# Interface edits in a minibinder against a bacterial ACT domain-containing protein

The target is a bacterial ACT domain-containing protein.

Target sequence: MERITEIFVILENRPSTLGELCSHLAENEINIEAIGVFHDTAKLHVKNVSKAVKLLNKLNYTTELRDVLKIDLENRPGALAELTTRLGNRGINIEYCYGTLSRKGNITSIILDVSDIEKAVSILSGD

Starting binder sequence: SDDDLDLALFYLDEYKKERSNSIRLVLALQKFAASKGDEEVRKKTKEFIKLNKEEIQDPKLTEEDMKKIVKRFVDFIKSN

Folding the sequences together gives this model.
């Protein structure tokens, strides 16, 4: 489990806007570790957040930084259910989640935005 | 017109669950522009957001602030 800074980006919900965003990032050698796209927003996980934000602001994207969780899971039936049930039983709302673009063996990662990140970290750390 | 203001305020209310007022406001303005299906409205909307970026991205933006900005936005898109 890792706390990360996500870049929340507003996109117009029309053809080509995601491709334009991804092309700008690629042209500046910024790898997309994870992306979630929901109508008129994109949520980005990148290694160099500062570089990406600087670029996107220069290009007049509307962005915001959010604290989210990156969680490694076994890629098996029930792994996500166990995680989300633990959080839900403790009153943590999951606002959204999405998967990463890569995996290592039988381990995959997800990005979670939660209502109370400090409490979620405590729960998941066994505290 | 009053119809445009009412529509823009309707979209502002539609996004009331959004935790960031800055994001909520931009989503509402873009939804309004999309509803018009008019390229000039789309371009003016992008211009308005760019010109007013500092005010729109103020982390202390209130509900009343957003309504005032929406009124200015509607007037802006009607101008030539």
């Amino acid at each position: 489990m890792e706390r990360i800074t996500e870049i929340f980006v507003i996109l117009e919900n029309r053809p080509s806007t995601l491709g334009e965003l991804c092309s700008h990032l690629a042209e500046n050698e910024i790898n997309i570790e994870a992306i979630g796209v929901f109508h008129d927003t994109a949520k980005l996980h990148v290694k160099n957040v500062s570089k990406a934000v600087k670029l996107l602001n220069k290009l007049n994207y509307t962005t915001e930084l959010r604290d989210v969780l990156k969680i490694d899971l076994e890629n098996r039936p029930g792994a996500l259910a166990e995680l989300t049930t633990r959080l839900g039983n403790r009153g943590i709302n999951i606002e959204y989640c999405y998967g990463t673009l890569s995996r290592k063996g039988n381990i995959t990662s997800i990005i979670l935005d939660v209502s109370d990140i400090e409490k979620a970290v405590s729960i998941l750390s066994g505290d | 017109s009053d119809d445009d203001l009412d529509l823009a305020l309707f979209y502002l209310d539609e996004y009331k669950k959004e935790r960031s007022n800055s994001i909520r406001l931009v989503l509402a303005l873009q939804k309004f522009a999309a509803s018009k299906g008019d390229e000039e409205v789309r371009k003016k909307t992008k211009e308005f957001i760019k010109l007013n970026k500092e005010e729109i991205q103020d982390p202390k933006l209130t509900e009343e602030d957003m309504k005032k900005i929406v009124k200015r936005f509607v007037d802006f898109i009607k101008s030539n």

All structures and binding effects described here are computed predictions, not measurements.

## Design 1

Binder Tyr15, which hydrogen-bonds from helix 1 to target Asp40, changes to Lys. The edit seems to leave predicted affinity intact. Lys15 makes no steady contact, suggesting that this hydrogen bond is dispensable. The starting binder remains the parent sequence.

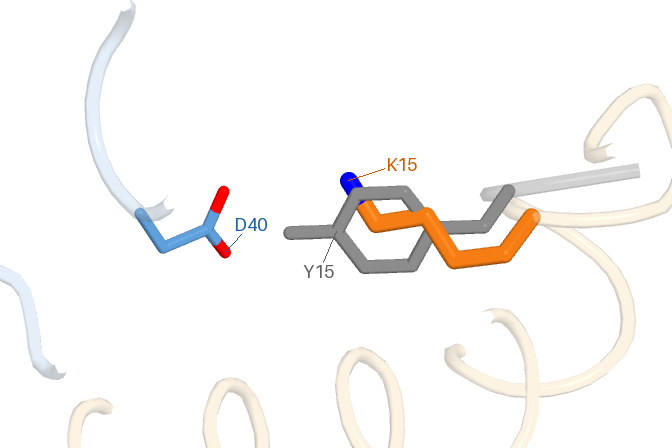
Tyr15 to Lys beside target Asp40, with the old side chain gray, the new one orange and the target blue. The close-ups each come from a single predicted structure, whose polar contacts are dashed; the text counts only contacts that most of the models share.

## Design 2

The edits are Glu18 to Phe and Lys53 to Leu. Loop residue Glu18 forms a salt bridge with target Arg66, while Lys53 in helix 3 grazes target Asn57 and Asn60. This variant is predicted to bind far more weakly than the parent sequence and is dropped. It cannot be placed reliably on the target, so contacts offer no explanation.

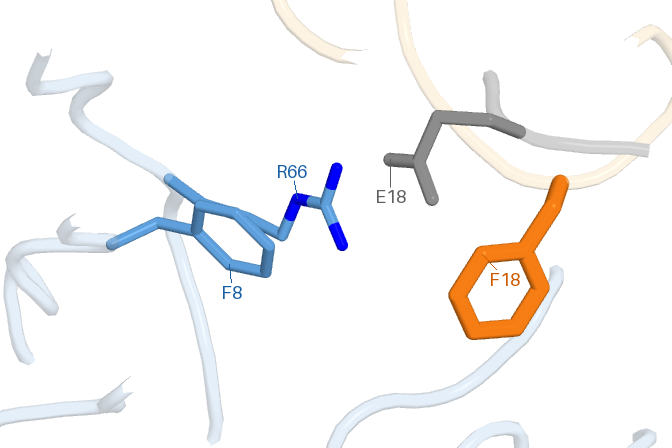
Glu18 to Phe, with target Phe8 and Arg66.

## Design 3

This design combines Arg19 to Lys, Val26 to Ile, Arg42 to Ile and Lys50 to Arg. Arg19 contacts target Arg66 and Asp113, Val26 target Ile10 and Thr62, Arg42 target Glu12 and Arg14, and Lys50 target Asn60. The computed verdict is a loss, and the parent sequence stands. The bound arrangement is uncertain, and no single edit can be blamed.

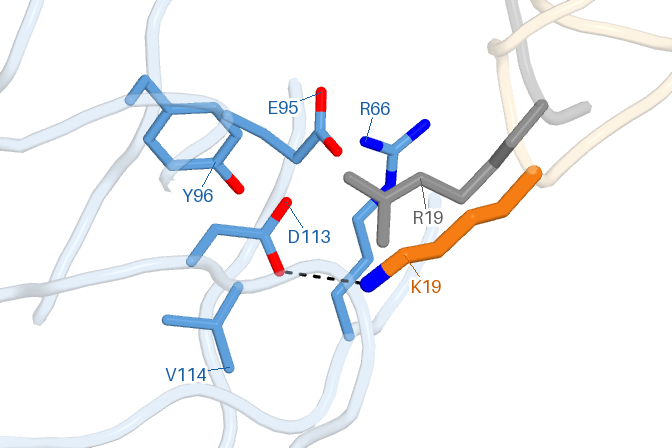
Arg19 to Lys, with target Arg66, Glu95 and Asp113.

## Design 4

Ser22 to Lys and Ala34 to Glu replace two helix 2 residues without steady target contacts. The result is a predicted improvement and becomes the parent sequence. Lys22 hydrogen-bonds to the backbone of target Thr63 and rests against target Glu64, while Glu34 hydrogen-bonds to target Asn13. The longer side chains probably reach polar partners that the short ones could not, although their contributions are not separated.

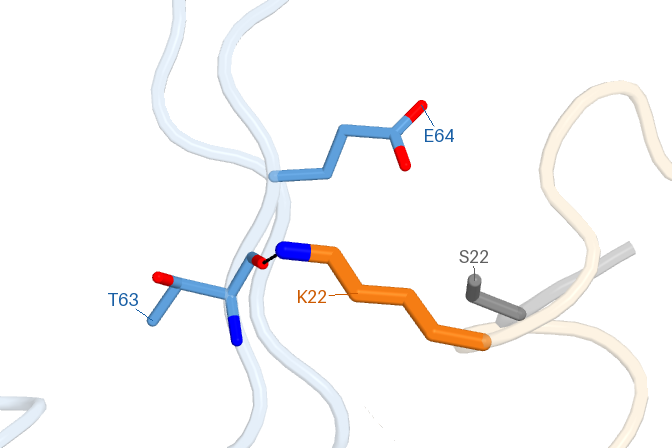
Ser22 to Lys, with target Thr63 and Glu64.

## Design 5

Ser20 to Thr alters a binder loop residue that hydrogen-bonds to target Glu64. Modelled affinity appears about the same, and the edit is not kept. Thr20 preserves the bond, presumably through its own hydroxyl. Salt bridges from binder Glu18 to target Arg66 and from binder Lys46 to target Glu12 disappear without evident net cost.

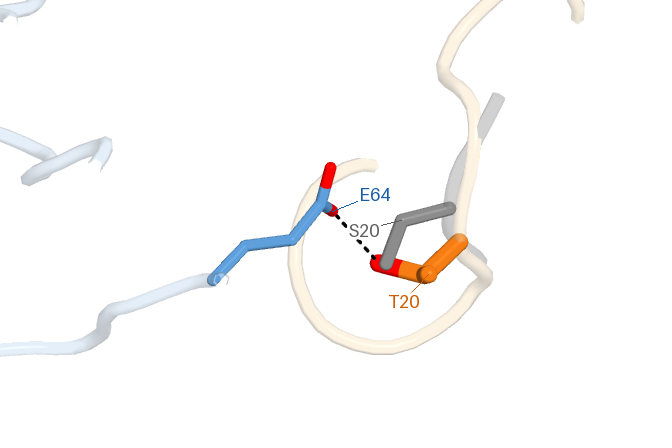
Ser20 to Thr, with target Glu64.

## Design 6

The edits are Leu27 to Arg, Gln30 to Lys, Lys46 to Arg and Lys53 to Tyr. In helix 2, Leu27 touches target Ile10, and Gln30 contacts target Leu11 and Glu12. In helix 3, Lys46 pairs with target Glu12, and Lys53 hydrogen-bonds to target Asn57 and Asn60. The variant is predicted to bind more strongly than the parent sequence and replaces it.

Arg27 keeps the Ile10 contact and adds a salt bridge to target Asp40. Tyr53 lies against target Asn57 and Asn60 and hydrogen-bonds to Asn57 and the backbone of target Tyr61. Arg46 retains the Glu12 salt bridge, Lys30 makes only glancing contact, and binder Gln57 gains a hydrogen bond to target Thr62. The new charge pair and ring packing are plausible contributors, but neither is isolated.

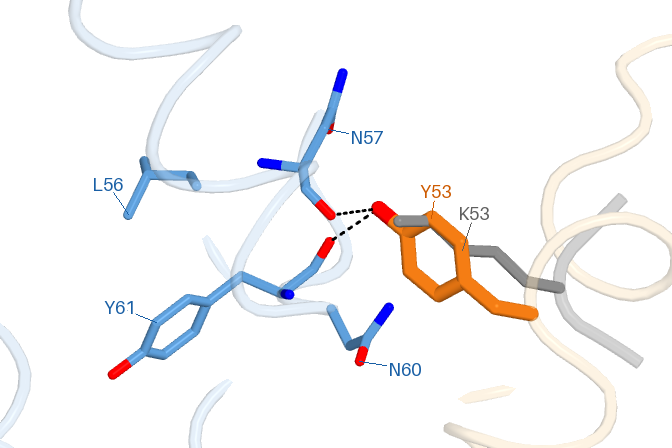
Lys53 to Tyr, with target Asn57, Asn60 and Tyr61.

## Design 7

Glu14 to Leu changes a helix 1 residue with no steady target contact. The computed verdict is neutral, and the parent sequence stays. Leu14 also fails to engage the target, which probably explains the indifference.

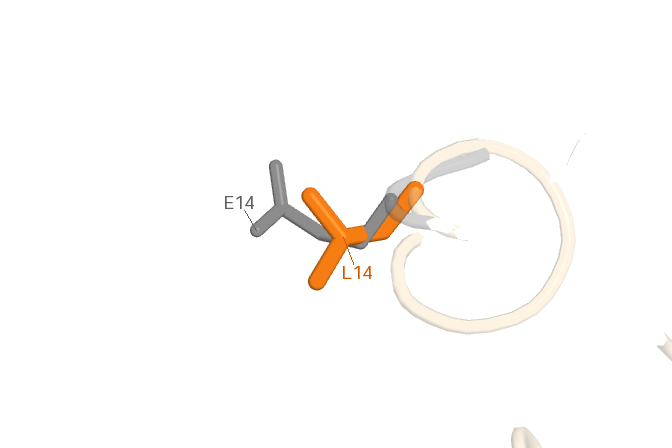
Glu14 to Leu, with no target residue near enough to draw.

## Design 8

Ser20 to Thr is applied to the current parent sequence, where Ser20 still hydrogen-bonds to target Glu64. The prediction is an improved binder, and the edit is carried forward. Thr20 keeps the bond and now also packs against Glu64, plausibly through its extra methyl group. Because the same edit is neutral in design 5, its value appears to depend on the surrounding sequence.

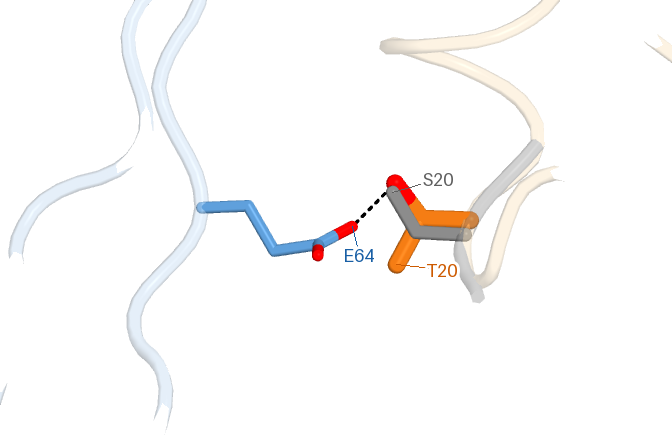
Ser20 to Thr beside target Glu64.

## Design 9

Glu34 to Ile replaces a residue that both touches and hydrogen-bonds to target Asn13. The edit seems to diminish predicted affinity sharply and is discarded. Ile34 still touches Asn13 but cannot bond with its amide, suggesting that nonpolar contact is a poor substitute at this target loop.

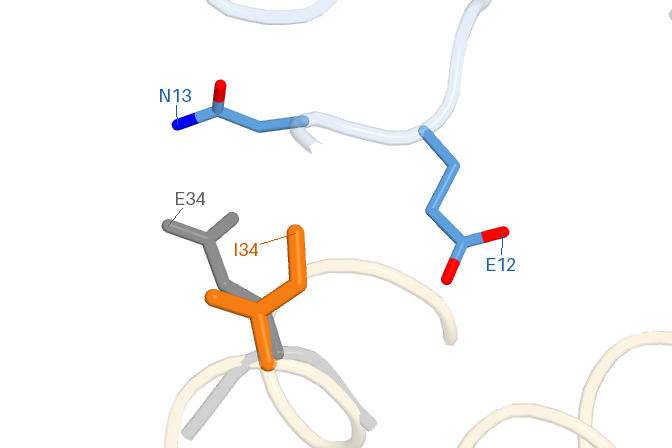
Glu34 to Ile, with target Glu12 and Asn13.

## Design 10

This design combines Ile23 to Tyr, Arg27 to Lys, Lys30 to Tyr and Gln57 to Ser. Ile23 in helix 2 covers target strand residues Phe8, Ile10 and Thr62 through Glu64. Arg27 contacts target Ile10 and Asp40, Lys30 target Glu12, and Gln57 target Thr62. The variant is a weaker predicted binder than the parent sequence, which stands.

Tyr23 gains a hydrogen bond to target Thr41, Lys27 keeps the Asp40 salt bridge, and Tyr30 touches Ile10 and Glu12. However, positions 23 and 57 both lose Thr62, and binder Arg19 loses its salt bridge to target Asp113. These losses may outweigh the additions, though the edits cannot be judged separately.

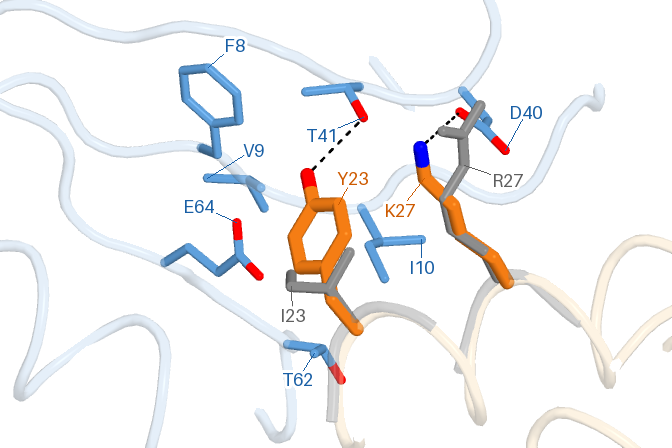
Ile23 to Tyr and Arg27 to Lys, with target Phe8, Ile10, Asp40, Thr41 and Thr62.

## Design 11

Val26 to Ile enlarges a helix 2 residue seated on target Ile10 and Thr62. The computed verdict is a large loss, so Val26 stays. Ile26 touches the same residues, but binder Ile23 loses contact with Thr62. The site may be too snug to admit another carbon without disturbing neighbouring packing.

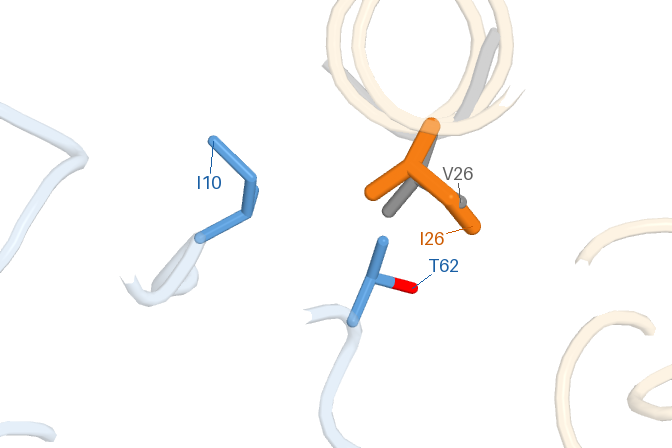
Val26 to Ile, with target Ile10 and Thr62.

## Design 12

Tyr15 to Phe removes the hydroxyl from a residue that now only brushes target Asp40. The model indicates an impaired binder, and the edit is dropped. Phe15 has no steady target contact. Lys15 also lacks one yet is tolerated in design 1, so direct contacts do not explain this result.

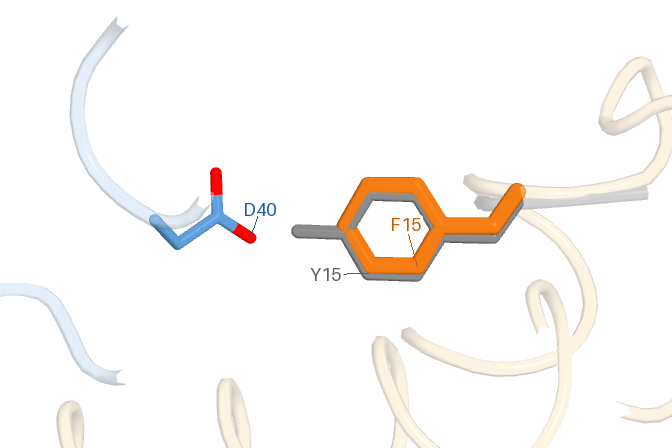
Tyr15 to Phe, with target Asp40.

## Design 13

The edits are Arg27 to Leu, Glu34 to Gly, Tyr53 to Lys and Gln57 to Asn. The original residues make polar contacts with target Asp40, Asn13, Asn57 and Thr62, respectively. Together the edits appear to reduce modelled affinity greatly, and none is kept. Leu27 retains only target Ile10, Lys53 scarcely reaches target Asn57, and positions 34 and 57 disengage. Binder Arg42 also loses target Glu12. The combined loss of polar contacts is the likely cause.

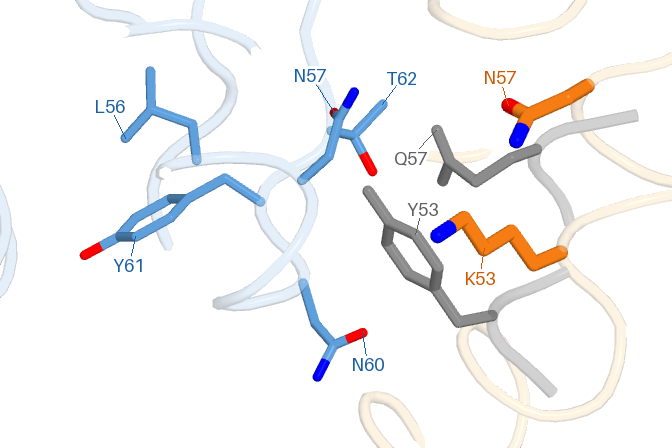
Tyr53 to Lys and Gln57 to Asn, with target Asn57, Asn60, Tyr61 and Thr62.

## Design 14

Arg19 to Ser accompanies Tyr53 to Arg. Loop residue Arg19 lies along target Glu64 and Arg66 and pairs with target Asp113, while Tyr53 engages target Asn57, Asn60 and Tyr61. This variant is expected to bind more weakly than the parent sequence and is set aside. Ser19 hydrogen-bonds to Glu64 but gives up the salt bridge and packing, whereas Arg53 keeps the same three partners. Either the shortened loop side chain or the missing ring could be responsible.

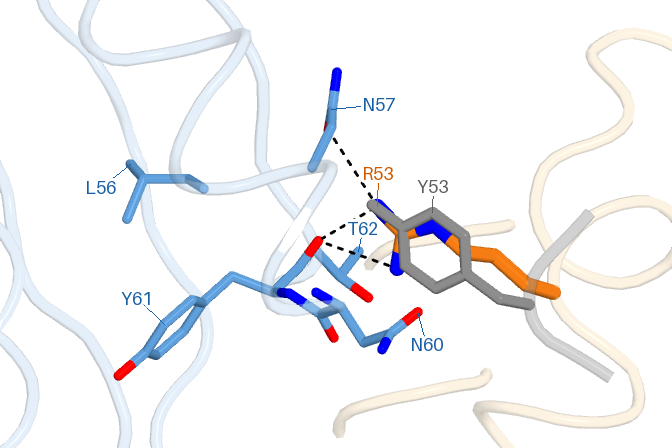
Tyr53 to Arg, with target Asn57, Asn60 and Tyr61.

## Design 15

Val26 to Thr is paired with Lys30 to Gly. Val26 sits on target Ile10 and Thr62, and Lys30 touches target Glu12. The predicted effect is neutral, leaving the parent sequence unchanged. Thr26, close to valine in size, keeps both contacts and adds a hydrogen bond to Thr62, while Gly30 loses contact. Both edits may be harmless, or their effects may cancel.

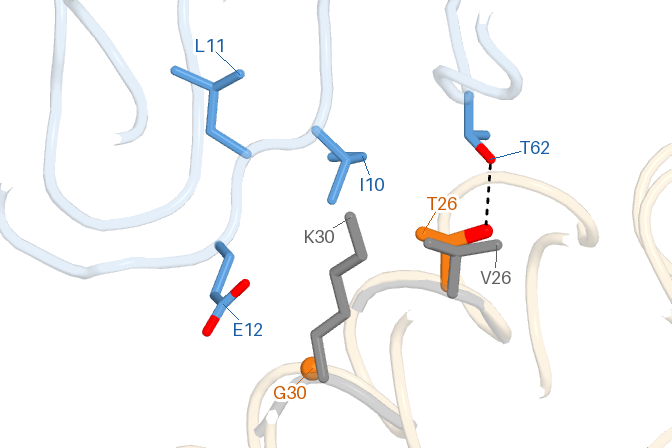
Val26 to Thr and Lys30 to Gly, with target Ile10, Glu12 and Thr62.

## Design 16

Arg27 to His replaces the residue that lies over target Ile10 and forms a salt bridge with target Asp40. The prediction is an impaired binder, so Arg27 is retained. His27 touches both partners but offers Asp40 a hydrogen bond in place of the charge pair, and binder Glu34 now approaches that like-charged aspartate. Histidine is mostly uncharged, suggesting that positive charge matters here.

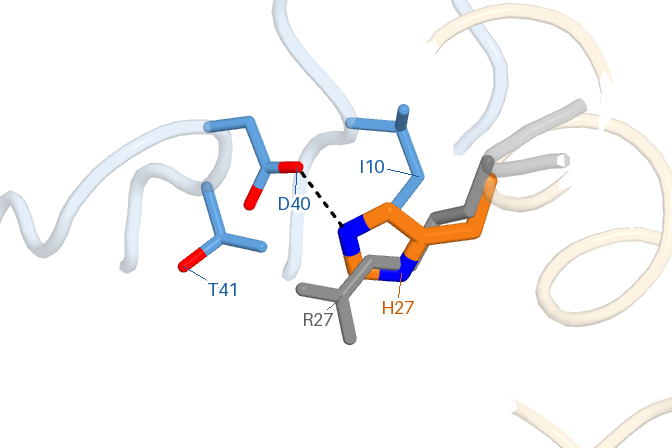
Arg27 to His, with target Ile10, Asp40 and Thr41.

## Design 17

Glu18 to Arg reverses the charge of a loop residue that now only grazes target Arg66. The edit seems to lower predicted affinity substantially and is rejected. Arg18 forms salt bridges with target Glu95 and Asp113 but sits near the positive Arg66. Binder Arg19 shifts from Arg66 and Asp113 toward target Phe8 and Glu64. Repulsion and this displacement probably outweigh the new pairs.

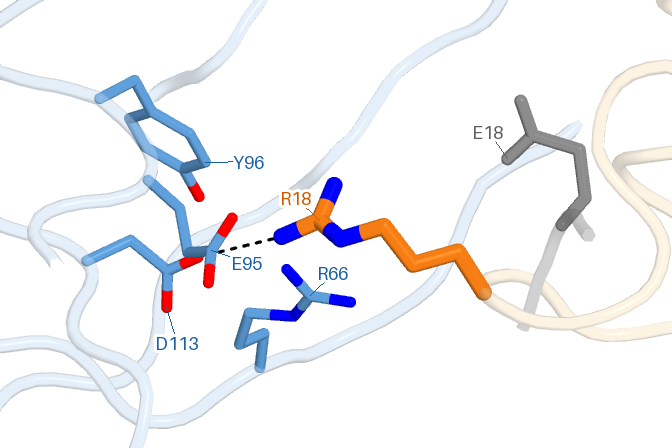
Glu18 to Arg, with target Arg66, Glu95 and Asp113.

## Design 18

Arg42 to Phe changes a helix 3 residue that rests against target Glu12 and Arg14, forming a salt bridge with the former. The variant is predicted to bind more strongly than the parent sequence and is adopted. Phe42 packs against both residues, while binder Lys30 gains a salt bridge to Glu12 and binder Arg46 gains packing there. The ring plausibly covers this loop without adding positive charge near Arg14.

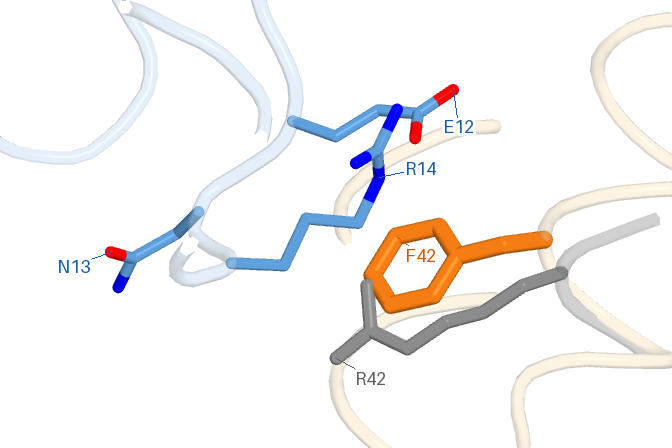
Arg42 to Phe, with target Glu12, Asn13 and Arg14.

## Final design and target preferences

Design 18 is the best overall and is predicted to bind far better than the starting binder. It carries Ser20 to Thr, Ser22 to Lys, Leu27 to Arg, Gln30 to Lys, Ala34 to Glu, Arg42 to Phe, Lys46 to Arg and Lys53 to Tyr, and its interface is modelled with confidence.

Final binder sequence: SDDDLDLALFYLDEYKKERTNKIRLVRALKKFAESKGDEEVFKKTREFIKLNYEEIQDPKLTEEDMKKIVKRFVDFIKSN

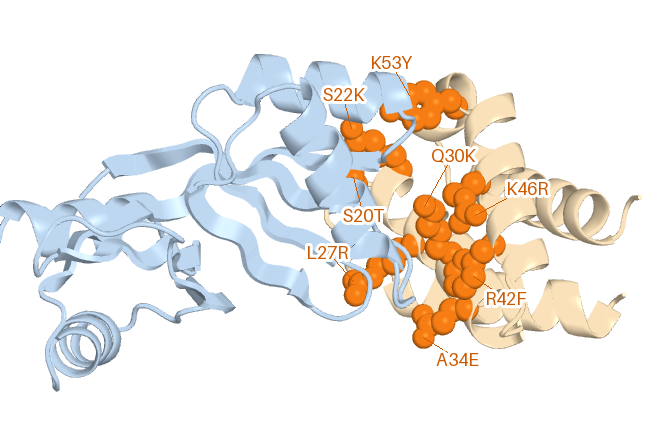
The final complex, with the target pale blue, the binder pale orange and side chains that differ from the start as orange spheres.

The predictions favor compact side chains, Ile23 and Val26, on the target strands around Ile10 and Thr62, surrounded by polar partners. Single edits support a positive Arg27 for target Asp40, a hydrogen-bonding Glu34 for target Asn13, an aromatic Phe42 over target Glu12 and Arg14 and, depending on context, Thr20 for target Glu64.

Other binder contacts are supported less directly: Arg19 with target Asp113, Lys22 with the target Thr63 backbone, Lys30 and Arg46 with target Glu12, Tyr53 with target Asn57, Asn60 and Tyr61, and Gln57 with target Thr62. In the binder, the predictions disfavor extra bulk at position 26, isoleucine at 34, arginine at 18, histidine at 27 and phenylalanine at 15.